# Charge and Grease on One Helical Face: Mutations in a Minibinder Against a RidA Family Protein

The target surface studied here posed a mixed chemical problem. Positively charged side chains stood beside acidic ones, and oily patches lay between them. A binder had to bury the oily parts while giving each nearby charge a suitable partner. The target was a RidA family protein from Alphaproteobacteria, possibly shown as a single domain; this family is known for clearing reactive enamine and imine intermediates. The binder was a 63-residue helical minibinder.

Target sequence: MVEVIDWGLPANTGPVTNAVRAGDQVYTVQIPRDPETGRVQTSGDIREQTRRALANLVLVMRQAGGTLKDVAQITVFLVEASDAEGMNEVYRTFFEPPYPNRATVIVKELLVPGMRIEMVVHAHLDRAT

Starting binder sequence: GEEEAKELIEEFYEVLDDSNLSEEQKQDYREMMEDLVENRKVYTLVQYIAVIEYLIDWVKMNS

Predicted starting complex, target first:
Amino acid sequence: MVEVIDWGLPANTGPVTNAVRAGDQVYTVQIPRDPETGRVQTSGDIREQTRRALANLVLVMRQAGGTLKDVAQITVFLVEASDAEGMNEVYRTFFEPPYPNRATVIVKELLVPGMRIEMVVHAHLDRAT
Amino acid sequence: GEEEAKELIEEFYEVLDDSNLSEEQKQDYREMMEDLVENRKVYTLVQYIAVIEYLIDWVKMNS
Repeated sequence: MVEVIDWGLPANTGPVTNAVRAGDQVYTVQIPRDPETGRVQTSGDIREQTRRALANLVLVMRQAGGTLKDVAQITVFLVEASDAEGMNEVYRTFFEPPYPNRATVIVKELLVPGMRIEMVVHAHLDRAT
Repeated sequence: GEEEAKELIEEFYEVLDDSNLSEEQKQDYREMMEDLVENRKVYTLVQYIAVIEYLIDWVKMNS
């Protein structure tokens, strides 16, 4: 059974759930959204947008009963290759070794004008045996 | 609010100072908190508090 993770985000008008849990697995997409209004904050450079997106991931993982240390894989979508350095600088302030598995991909554009980063995230919640 | 965040930051430094982490690790975590505080305005209060709490838990888990 797939369950919605309710981390306080206002209801989405599109056919998308922001965060779901399937057993021990968490699936979520994070963007530089204001978590209270649901509006994407596209002001600021890649560093600011990455901070907002990763802070949202902290919120989602807390609600799921885990932390960022449970993140197994991230696919990072950027629109400018030159943004990779600034994204990584922020990323290192949220993660430490061993890092999640990761791909970073440059795309032509993201669907929200002005948005510079989108992250597709998979986490595994460790249940002690 | 903002006062809760201040109290949590104080807790972070107390937990860090009391930990058995190496001085190099303590310095790394201190820099992570300093980075968060320097960028306070980027976050909503909810985001800011969540990241502070995450860093506290991070220190506890690694010590």

On the target, R51, R52, R62 and K69 supplied positive charge, E36, E48 and E96 negative charge, and A55, V58, L59, L68 and F94 much of the oily surface. The binder met them with helix 2, helix 3 and the short loop between.

All structures and all verdicts on binding below were computed; none was measured. Each mutant was compared with the parent sequence, the best design so far, and replaced it only if predicted to bind better.

## Helix 2 over the arginines, helix 3 over the oily patch

The first mutant carried V42A/A50I. In the parent sequence, V42 on helix 2 lay against E48, R51 and R52 and made a backbone hydrogen bond to R52, while A50 on helix 3 touched L59. Per the model, binding moved sharply downward. No trustworthy placement emerged, so there were no new contacts to read. Perhaps alanine filled too little space or isoleucine too much, but the pair cannot separate these.

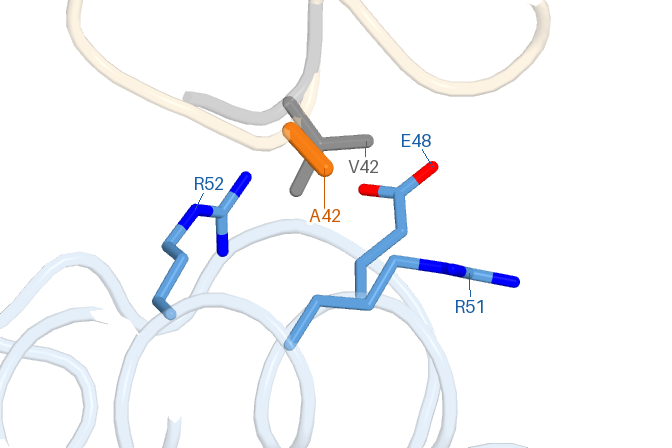
V42A, with the old side chain gray, the new one orange and target residues E48, R51 and R52 blue; the mutant is laid onto the earlier pose. In every panel, a dashed line is a polar contact in that particular model; the discussion ignores those that don't recur across predictions.

The next mutant combined V42Y with N62D. V42 had the contacts just described, and N62, near the end of helix 3, hydrogen-bonded to E96. Predicted binding was severely impaired. Y42 kept only E48, while D62 formed a salt bridge with K69. Hydrogen bonds from Y29 to E96 and N39 to R51 disappeared. One plausible cause is that the bulky tyrosine fitted poorly beside the arginines.

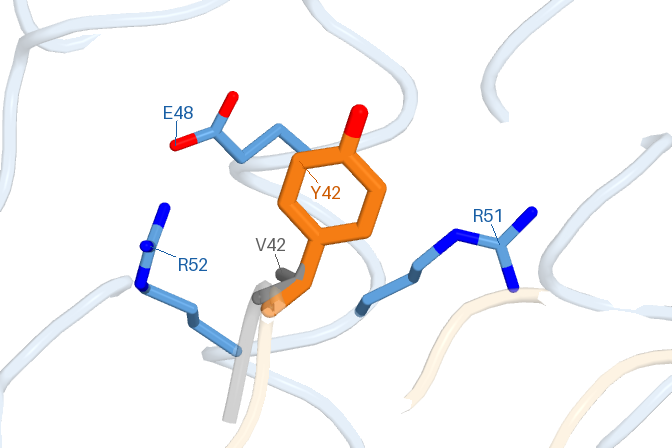
V42Y beside target residues E48, R51 and R52.

D35H/W58Y followed. D35 formed a salt bridge with R51 and touched T93; W58 covered K69, F94, F95 and E96 and hydrogen-bonded to E96. The modeled complex suggested plainly looser binding than the parent's. H35 kept T93 but not the salt bridge, and Y58 lost both phenylalanines. Losing the negative charge opposite R51 probably hurt, though the smaller aromatic ring may have contributed.

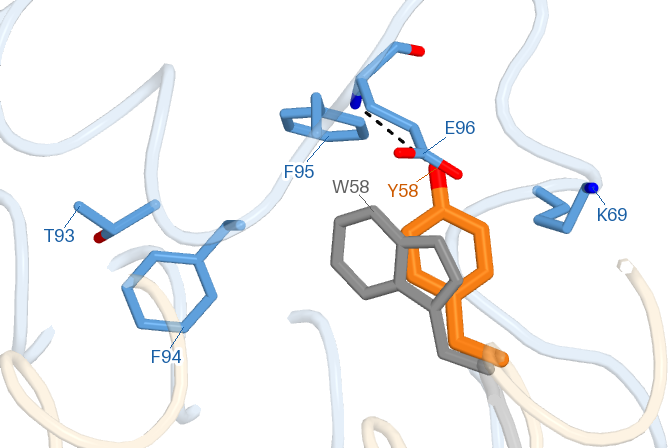
W58Y beside target residues K69, T93, F94, F95 and E96.

Another mutant joined V46P to W58H. V46, early in helix 3, rested on L59, and W58 had its broad contacts from before. The predicted effect on target engagement was a large reduction. P46 made only marginal contact with E36 and L59, and H58 reached K69 and E96 but neither phenylalanine. Proline generally disrupts helices, which may explain part of the loss.

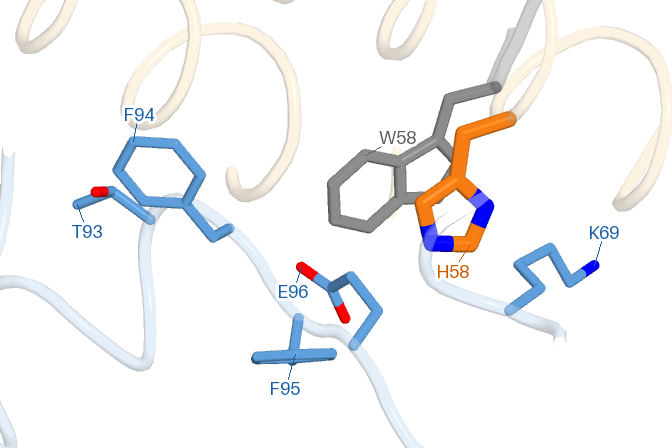
W58H beside target residues K69, T93, F94, F95 and E96.

## The loop between the helices and its charged neighbors

Y29I/Y43W changed two tyrosines. Y29 on helix 2 hydrogen-bonded to E96 and lay against it; Y43 in the loop covered R51 and A55. Per the model, binding moved far downward. The binder could not be placed reliably, so the contacts explain nothing directly. Isoleucine cannot hydrogen-bond through its side chain, a likely handicap beside E96.

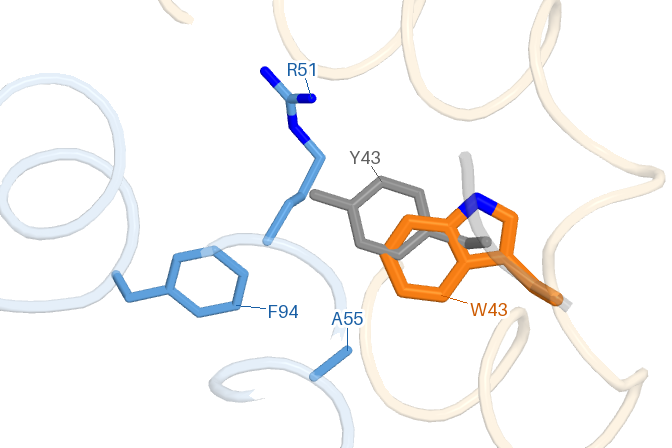
Y43W beside target residues R51, A55 and F94.

Y43E/E53R altered the same loop tyrosine and a helix 3 glutamate that formed a salt bridge with the target's R62. Predicted binding was severely impaired, again without a dependable placement. R53 would have put positive charge near R62, so repulsion is a reasonable suspicion.

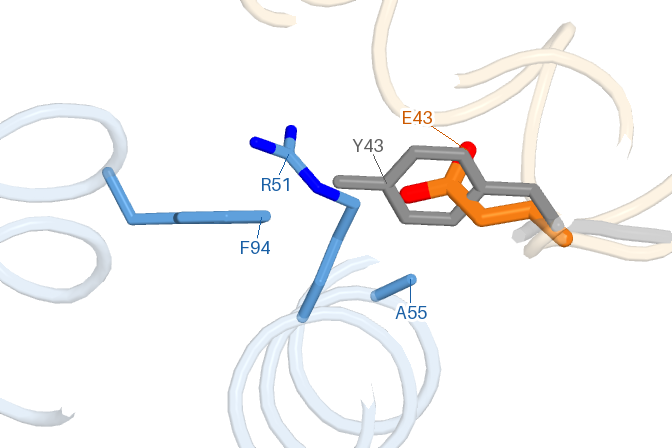
Y43E beside target residues R51, A55 and F94.

N39Q/V42D came next. N39 hydrogen-bonded to R51 and lay against it, and V42 spanned E48, R51 and R52. The modeled complex suggested much looser binding. Q39 kept its predecessor's contacts, and D42 gained a salt bridge with R51, but D42 also sat close to the like-charged E48. D35 lost its own bridge to R51, and Y29 lost E96. The new charge seems to have replaced one good pairing while adding repulsion.

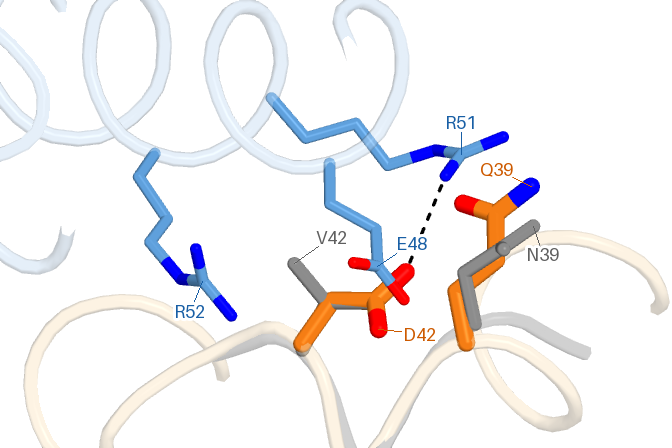
N39Q/V42D beside target residues E48, R51 and R52.

D35E/Y43R touched two positions near R51: D35 bridged to it, and Y43 covered it along with A55. The effect on target engagement was predicted to be a large reduction, with no reliable placement. R43 would have brought positive charge toward R51, a possible source of repulsion; the part played by D35E could not be isolated.

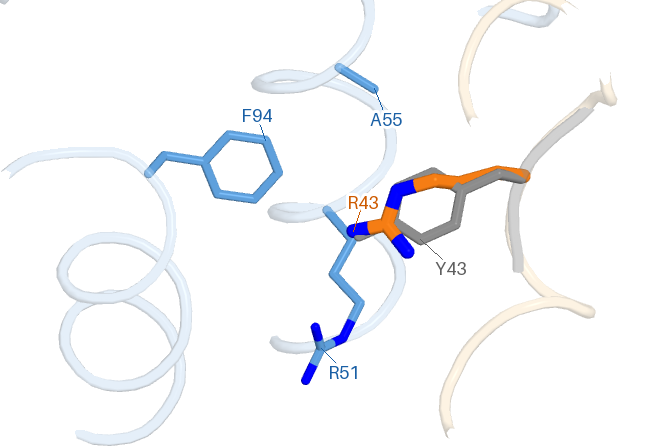
Y43R beside target residues R51, A55 and F94, with the mutant laid onto the earlier pose.

## Both ends of the contact surface

V42F/N62S returned to V42, with its contacts to E48, R51 and R52, and to N62, with its hydrogen bond to E96. Per the model, binding moved far downward. F42 kept E48, R51 and the backbone hydrogen bond to R52, while S62 hydrogen-bonded to both K69 and E96. N39 lost its hydrogen bond to R51. The local contacts looked nearly intact and do not account for so large a loss.

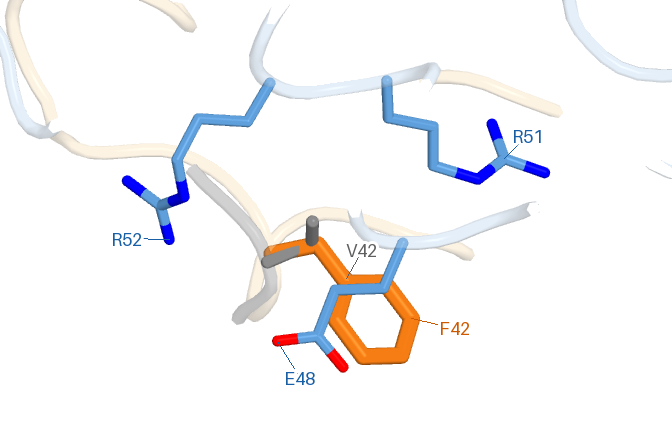
V42F beside target residues E48, R51 and R52.

Y29R/V42Y paired the E96-binding tyrosine with the valine over the arginines. Binding was predicted to be impaired, though less drastically than in the previous mutant. R29 formed a salt bridge with E96, and Y42 hydrogen-bonded to E48 but no longer touched R52. W58 also lost F94 and F95. The added polar contacts probably did not repay the lost oily ones.

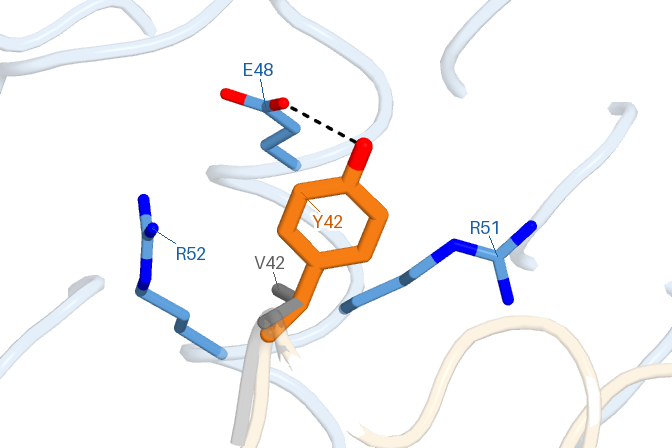
V42Y, from the mutant that also carried Y29R, beside target residues E48, R51 and R52.

Q47L/N62Y removed two polar side chains. Q47 on helix 3 hydrogen-bonded to N56 and to the backbone of R33, and rested on P35 and A55; N62 hydrogen-bonded to E96. The modeled complex suggested far looser binding, and the placement was unreliable. Leucine cannot replace glutamine's hydrogen bonds, a likely but unisolated cost.

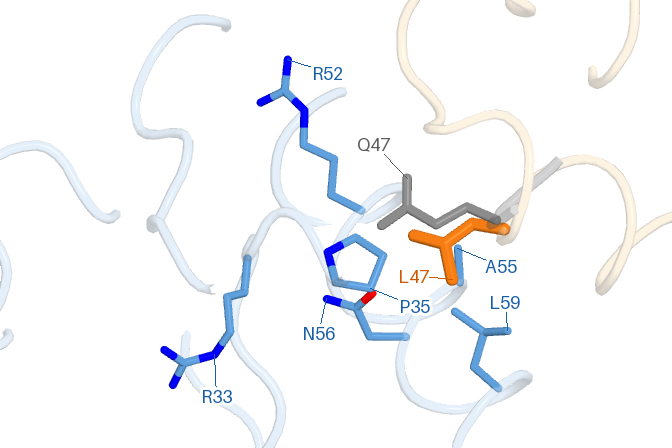
Q47L beside target residues R33, P35, R52, A55, N56 and L59, with the mutant laid onto the earlier pose.

## The middle of helix 3

V51I/E53Y changed neighbors on one helix. V51 covered A55 and F94, and E53 formed its salt bridge with R62. The effect on target engagement was predicted to be a plain reduction. I51 gained V58, but Y53 merely lay against R62, without a salt bridge, and W58 lost F94 and F95. The missing charge pair is the simplest explanation.

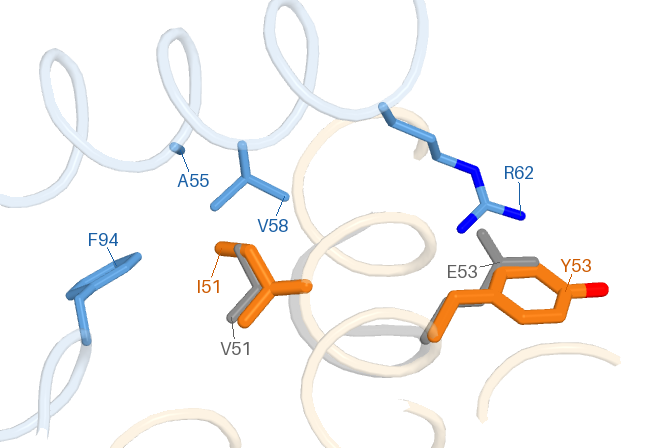
V51I/E53Y beside target residues A55, V58, R62 and F94.

Y29W/Y54L replaced two tyrosines. Y29 held E96; Y54 covered V58, T67 and L68 and hydrogen-bonded to the backbone of F94. Per the model, binding moved sharply downward, and no placement could be trusted. Neither replacement can mimic a tyrosine hydroxyl fully, which may have mattered at one or both sites.

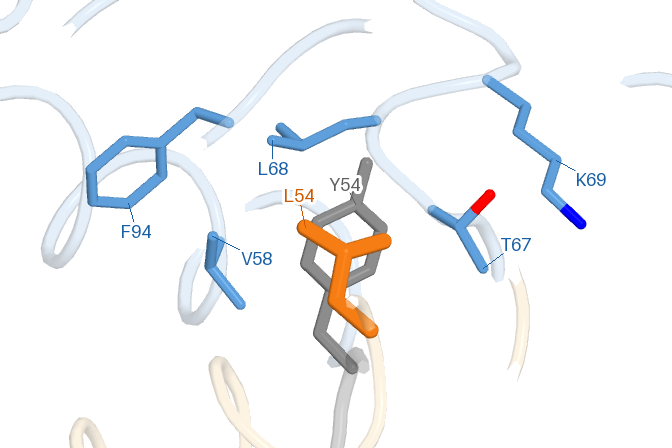
Y54L beside target residues V58, T67, L68, K69 and F94.

M32R/Y54D introduced two charges. M32 on helix 2 touched only T93, while Y54 had the contacts just listed. Binding was predicted to be improved, and this mutant became the new parent sequence. R32 formed a salt bridge with E96, hydrogen-bonded to the backbone of T93 and stayed against its side chain. D54 kept V58 and L68, and nearby D57 gained a salt bridge with R62. Opposite charges meeting at E96 probably helped, though the share due to Y54D is unknown.

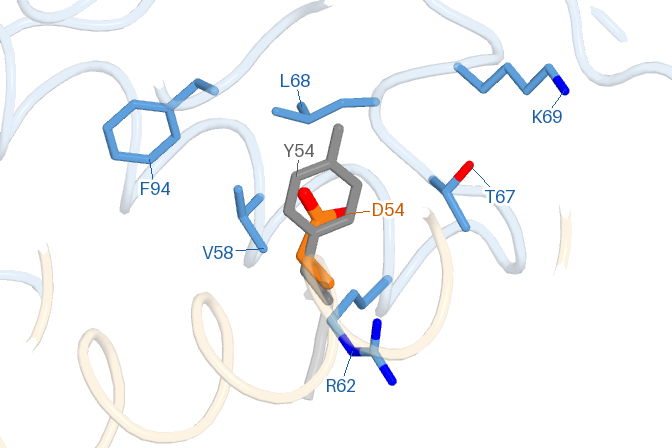
Y54D beside target residues V58, R62, T67, L68, K69 and F94.

D35E/D54S was built on that new parent, where D35 bridged to R51 and D54 touched V58 and L68. The modeled complex suggested essentially unchanged binding, so the parent stayed. E35 preserved the salt bridge. S54 kept V58 but lost L68, and N62 lost its hydrogen bond to E96 as Q47 gained one to the backbone of R33. Equal charge at position 35 probably made that exchange tolerable.

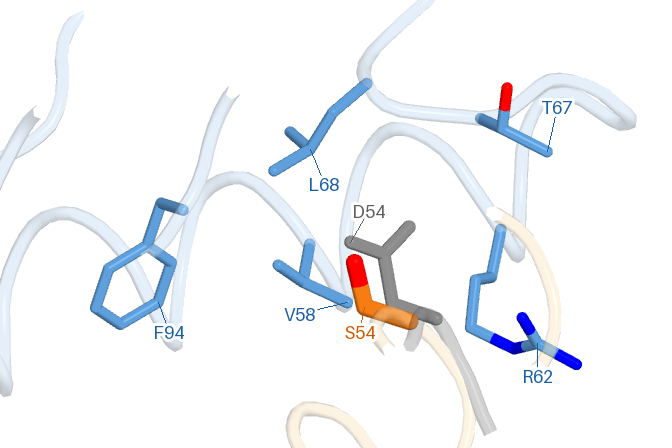
D54S beside target residues V58, R62, T67, L68 and F94.

## Acidic partners at the two ends of helix 3

V46R/W58R placed an arginine toward each end of helix 3. V46 rested on L59; W58 now touched L68, K69 and E96 and hydrogen-bonded to the backbone of F94. The effect on target engagement was predicted to be an improvement, and both mutations were carried forward. R46 bridged to E36, hydrogen-bonded to the backbone of W7 and kept L59. R58 bridged to E96 while retaining L68, K69 and the hydrogen bond to F94. The new charge pairs likely helped, but their shares cannot be divided.

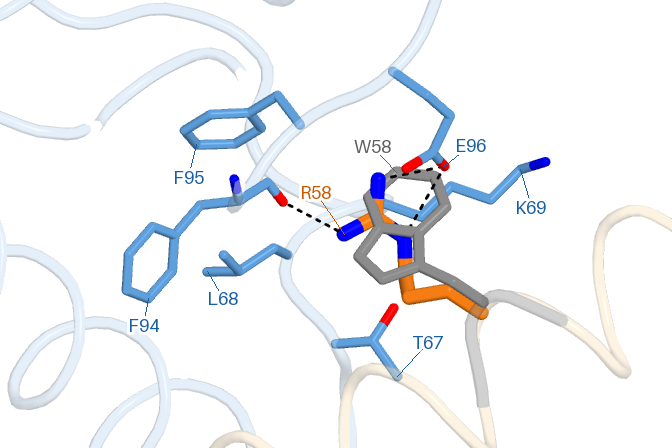
W58R beside target residues T67, L68, K69, F94, F95 and E96.

R32T/R58A then changed both arginines that bridged to E96 in the updated parent. R32 also engaged T93, and R58 also engaged L68, K69 and F94. Per the model, binding moved far downward. The binder shifted: T32 met R51, T93 and F94, A58 touched only F94, and D35 lost its bridge to R51. Losing both positive partners of E96 probably weakened the original arrangement.

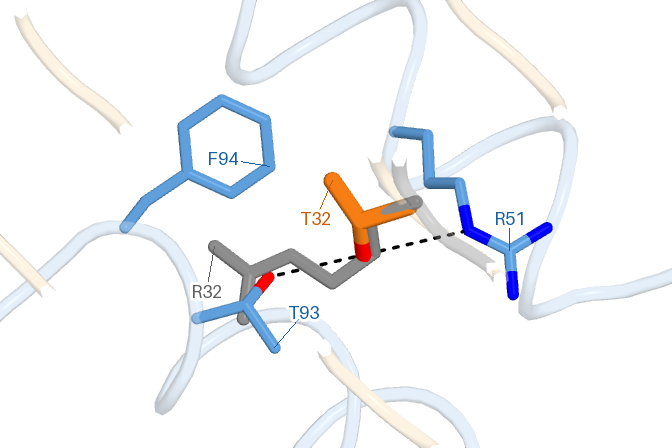
R32T beside target residues R51, T93 and F94, with the old binder laid onto the new pose.

V42R/N62H revisited two positions. V42 still covered E48, R51 and R52, and N62 now hydrogen-bonded to K69 and E96. Predicted binding was impaired. R42 bridged to E48 but lost R52, and H62 was left with only slight contact at K69 and E96. Positive charge beside the target's arginines may have offset the gain at E48.

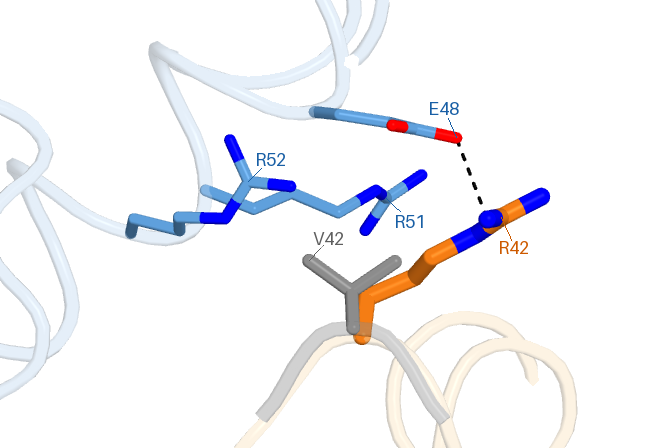
V42R beside target residues E48, R51 and R52.

Y29K/Y43D again changed the tyrosine at E96 and the one over R51 and A55. The modeled complex suggested much looser binding. K29 bridged to E36 instead of E96, and D43 met T67 and K69. Both R32 and R46 lost their salt bridges. Such displaced contacts suggest that the new charges favored a different, poorer arrangement.

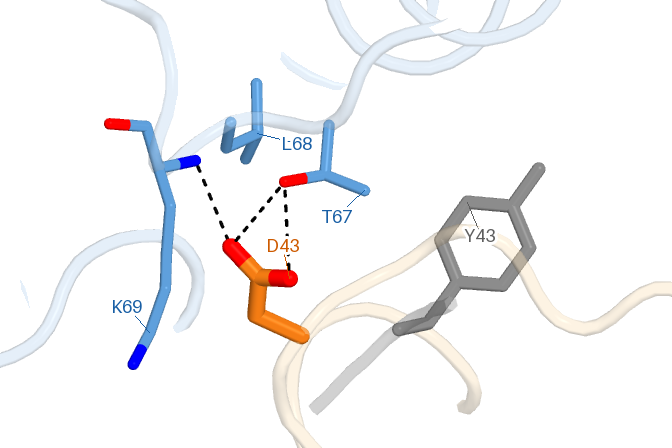
Y43D beside target residues T67, L68 and K69, with the old binder laid onto the new pose.

The best design overall was therefore the parent that emerged from V46R/W58R. It differed from the start by M32R, V46R, Y54D and W58R, and was predicted to bind far better.

Final binder sequence: GEEEAKELIEEFYEVLDDSNLSEEQKQDYRERMEDLVENRKVYTLRQYIAVIEDLIDRVKMNS

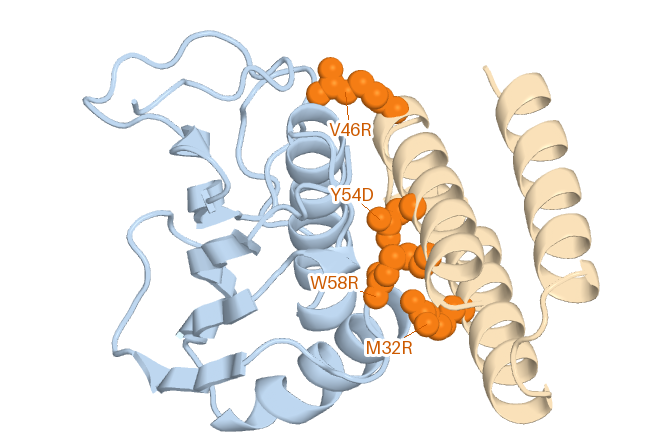
The whole final complex, with the target pale blue, the binder pale orange and the side chains that differ from the start shown as orange spheres.

## What this target wants from a binder

The predictions favored positive charge where the binder faced the target's acids. Arginines at 32 and 58 converged on E96, and one at 46 reached E36. They arrived with other changes, so their individual value remains uncertain.

Negative charge suited the target's basic residues. D35 paired with R51, and glutamate seemed tolerable there in one pairing. E53 and D57 faced R62; both replacements tried at E53 came with losses. At 54, aspartate accompanied an improvement and serine seemed tolerable, so that site looked flexible.

Between these charges, the predictions favored compact, oily V42 over E48, R51 and R52. Alanine, larger aromatics and either charge all appeared in weaker mutants, always with a second mutation. A50 and V51 covered L59 and the A55, V58 and F94 patch, and the model gave no support for enlarging them.

Y29, Y43, Q47 and N62 were also best left alone: every replacement tried accompanied a loss, though none was tested by itself. The main things to avoid were charge placed beside like charge, proline early in helix 3, and giving up an existing salt bridge without replacing it.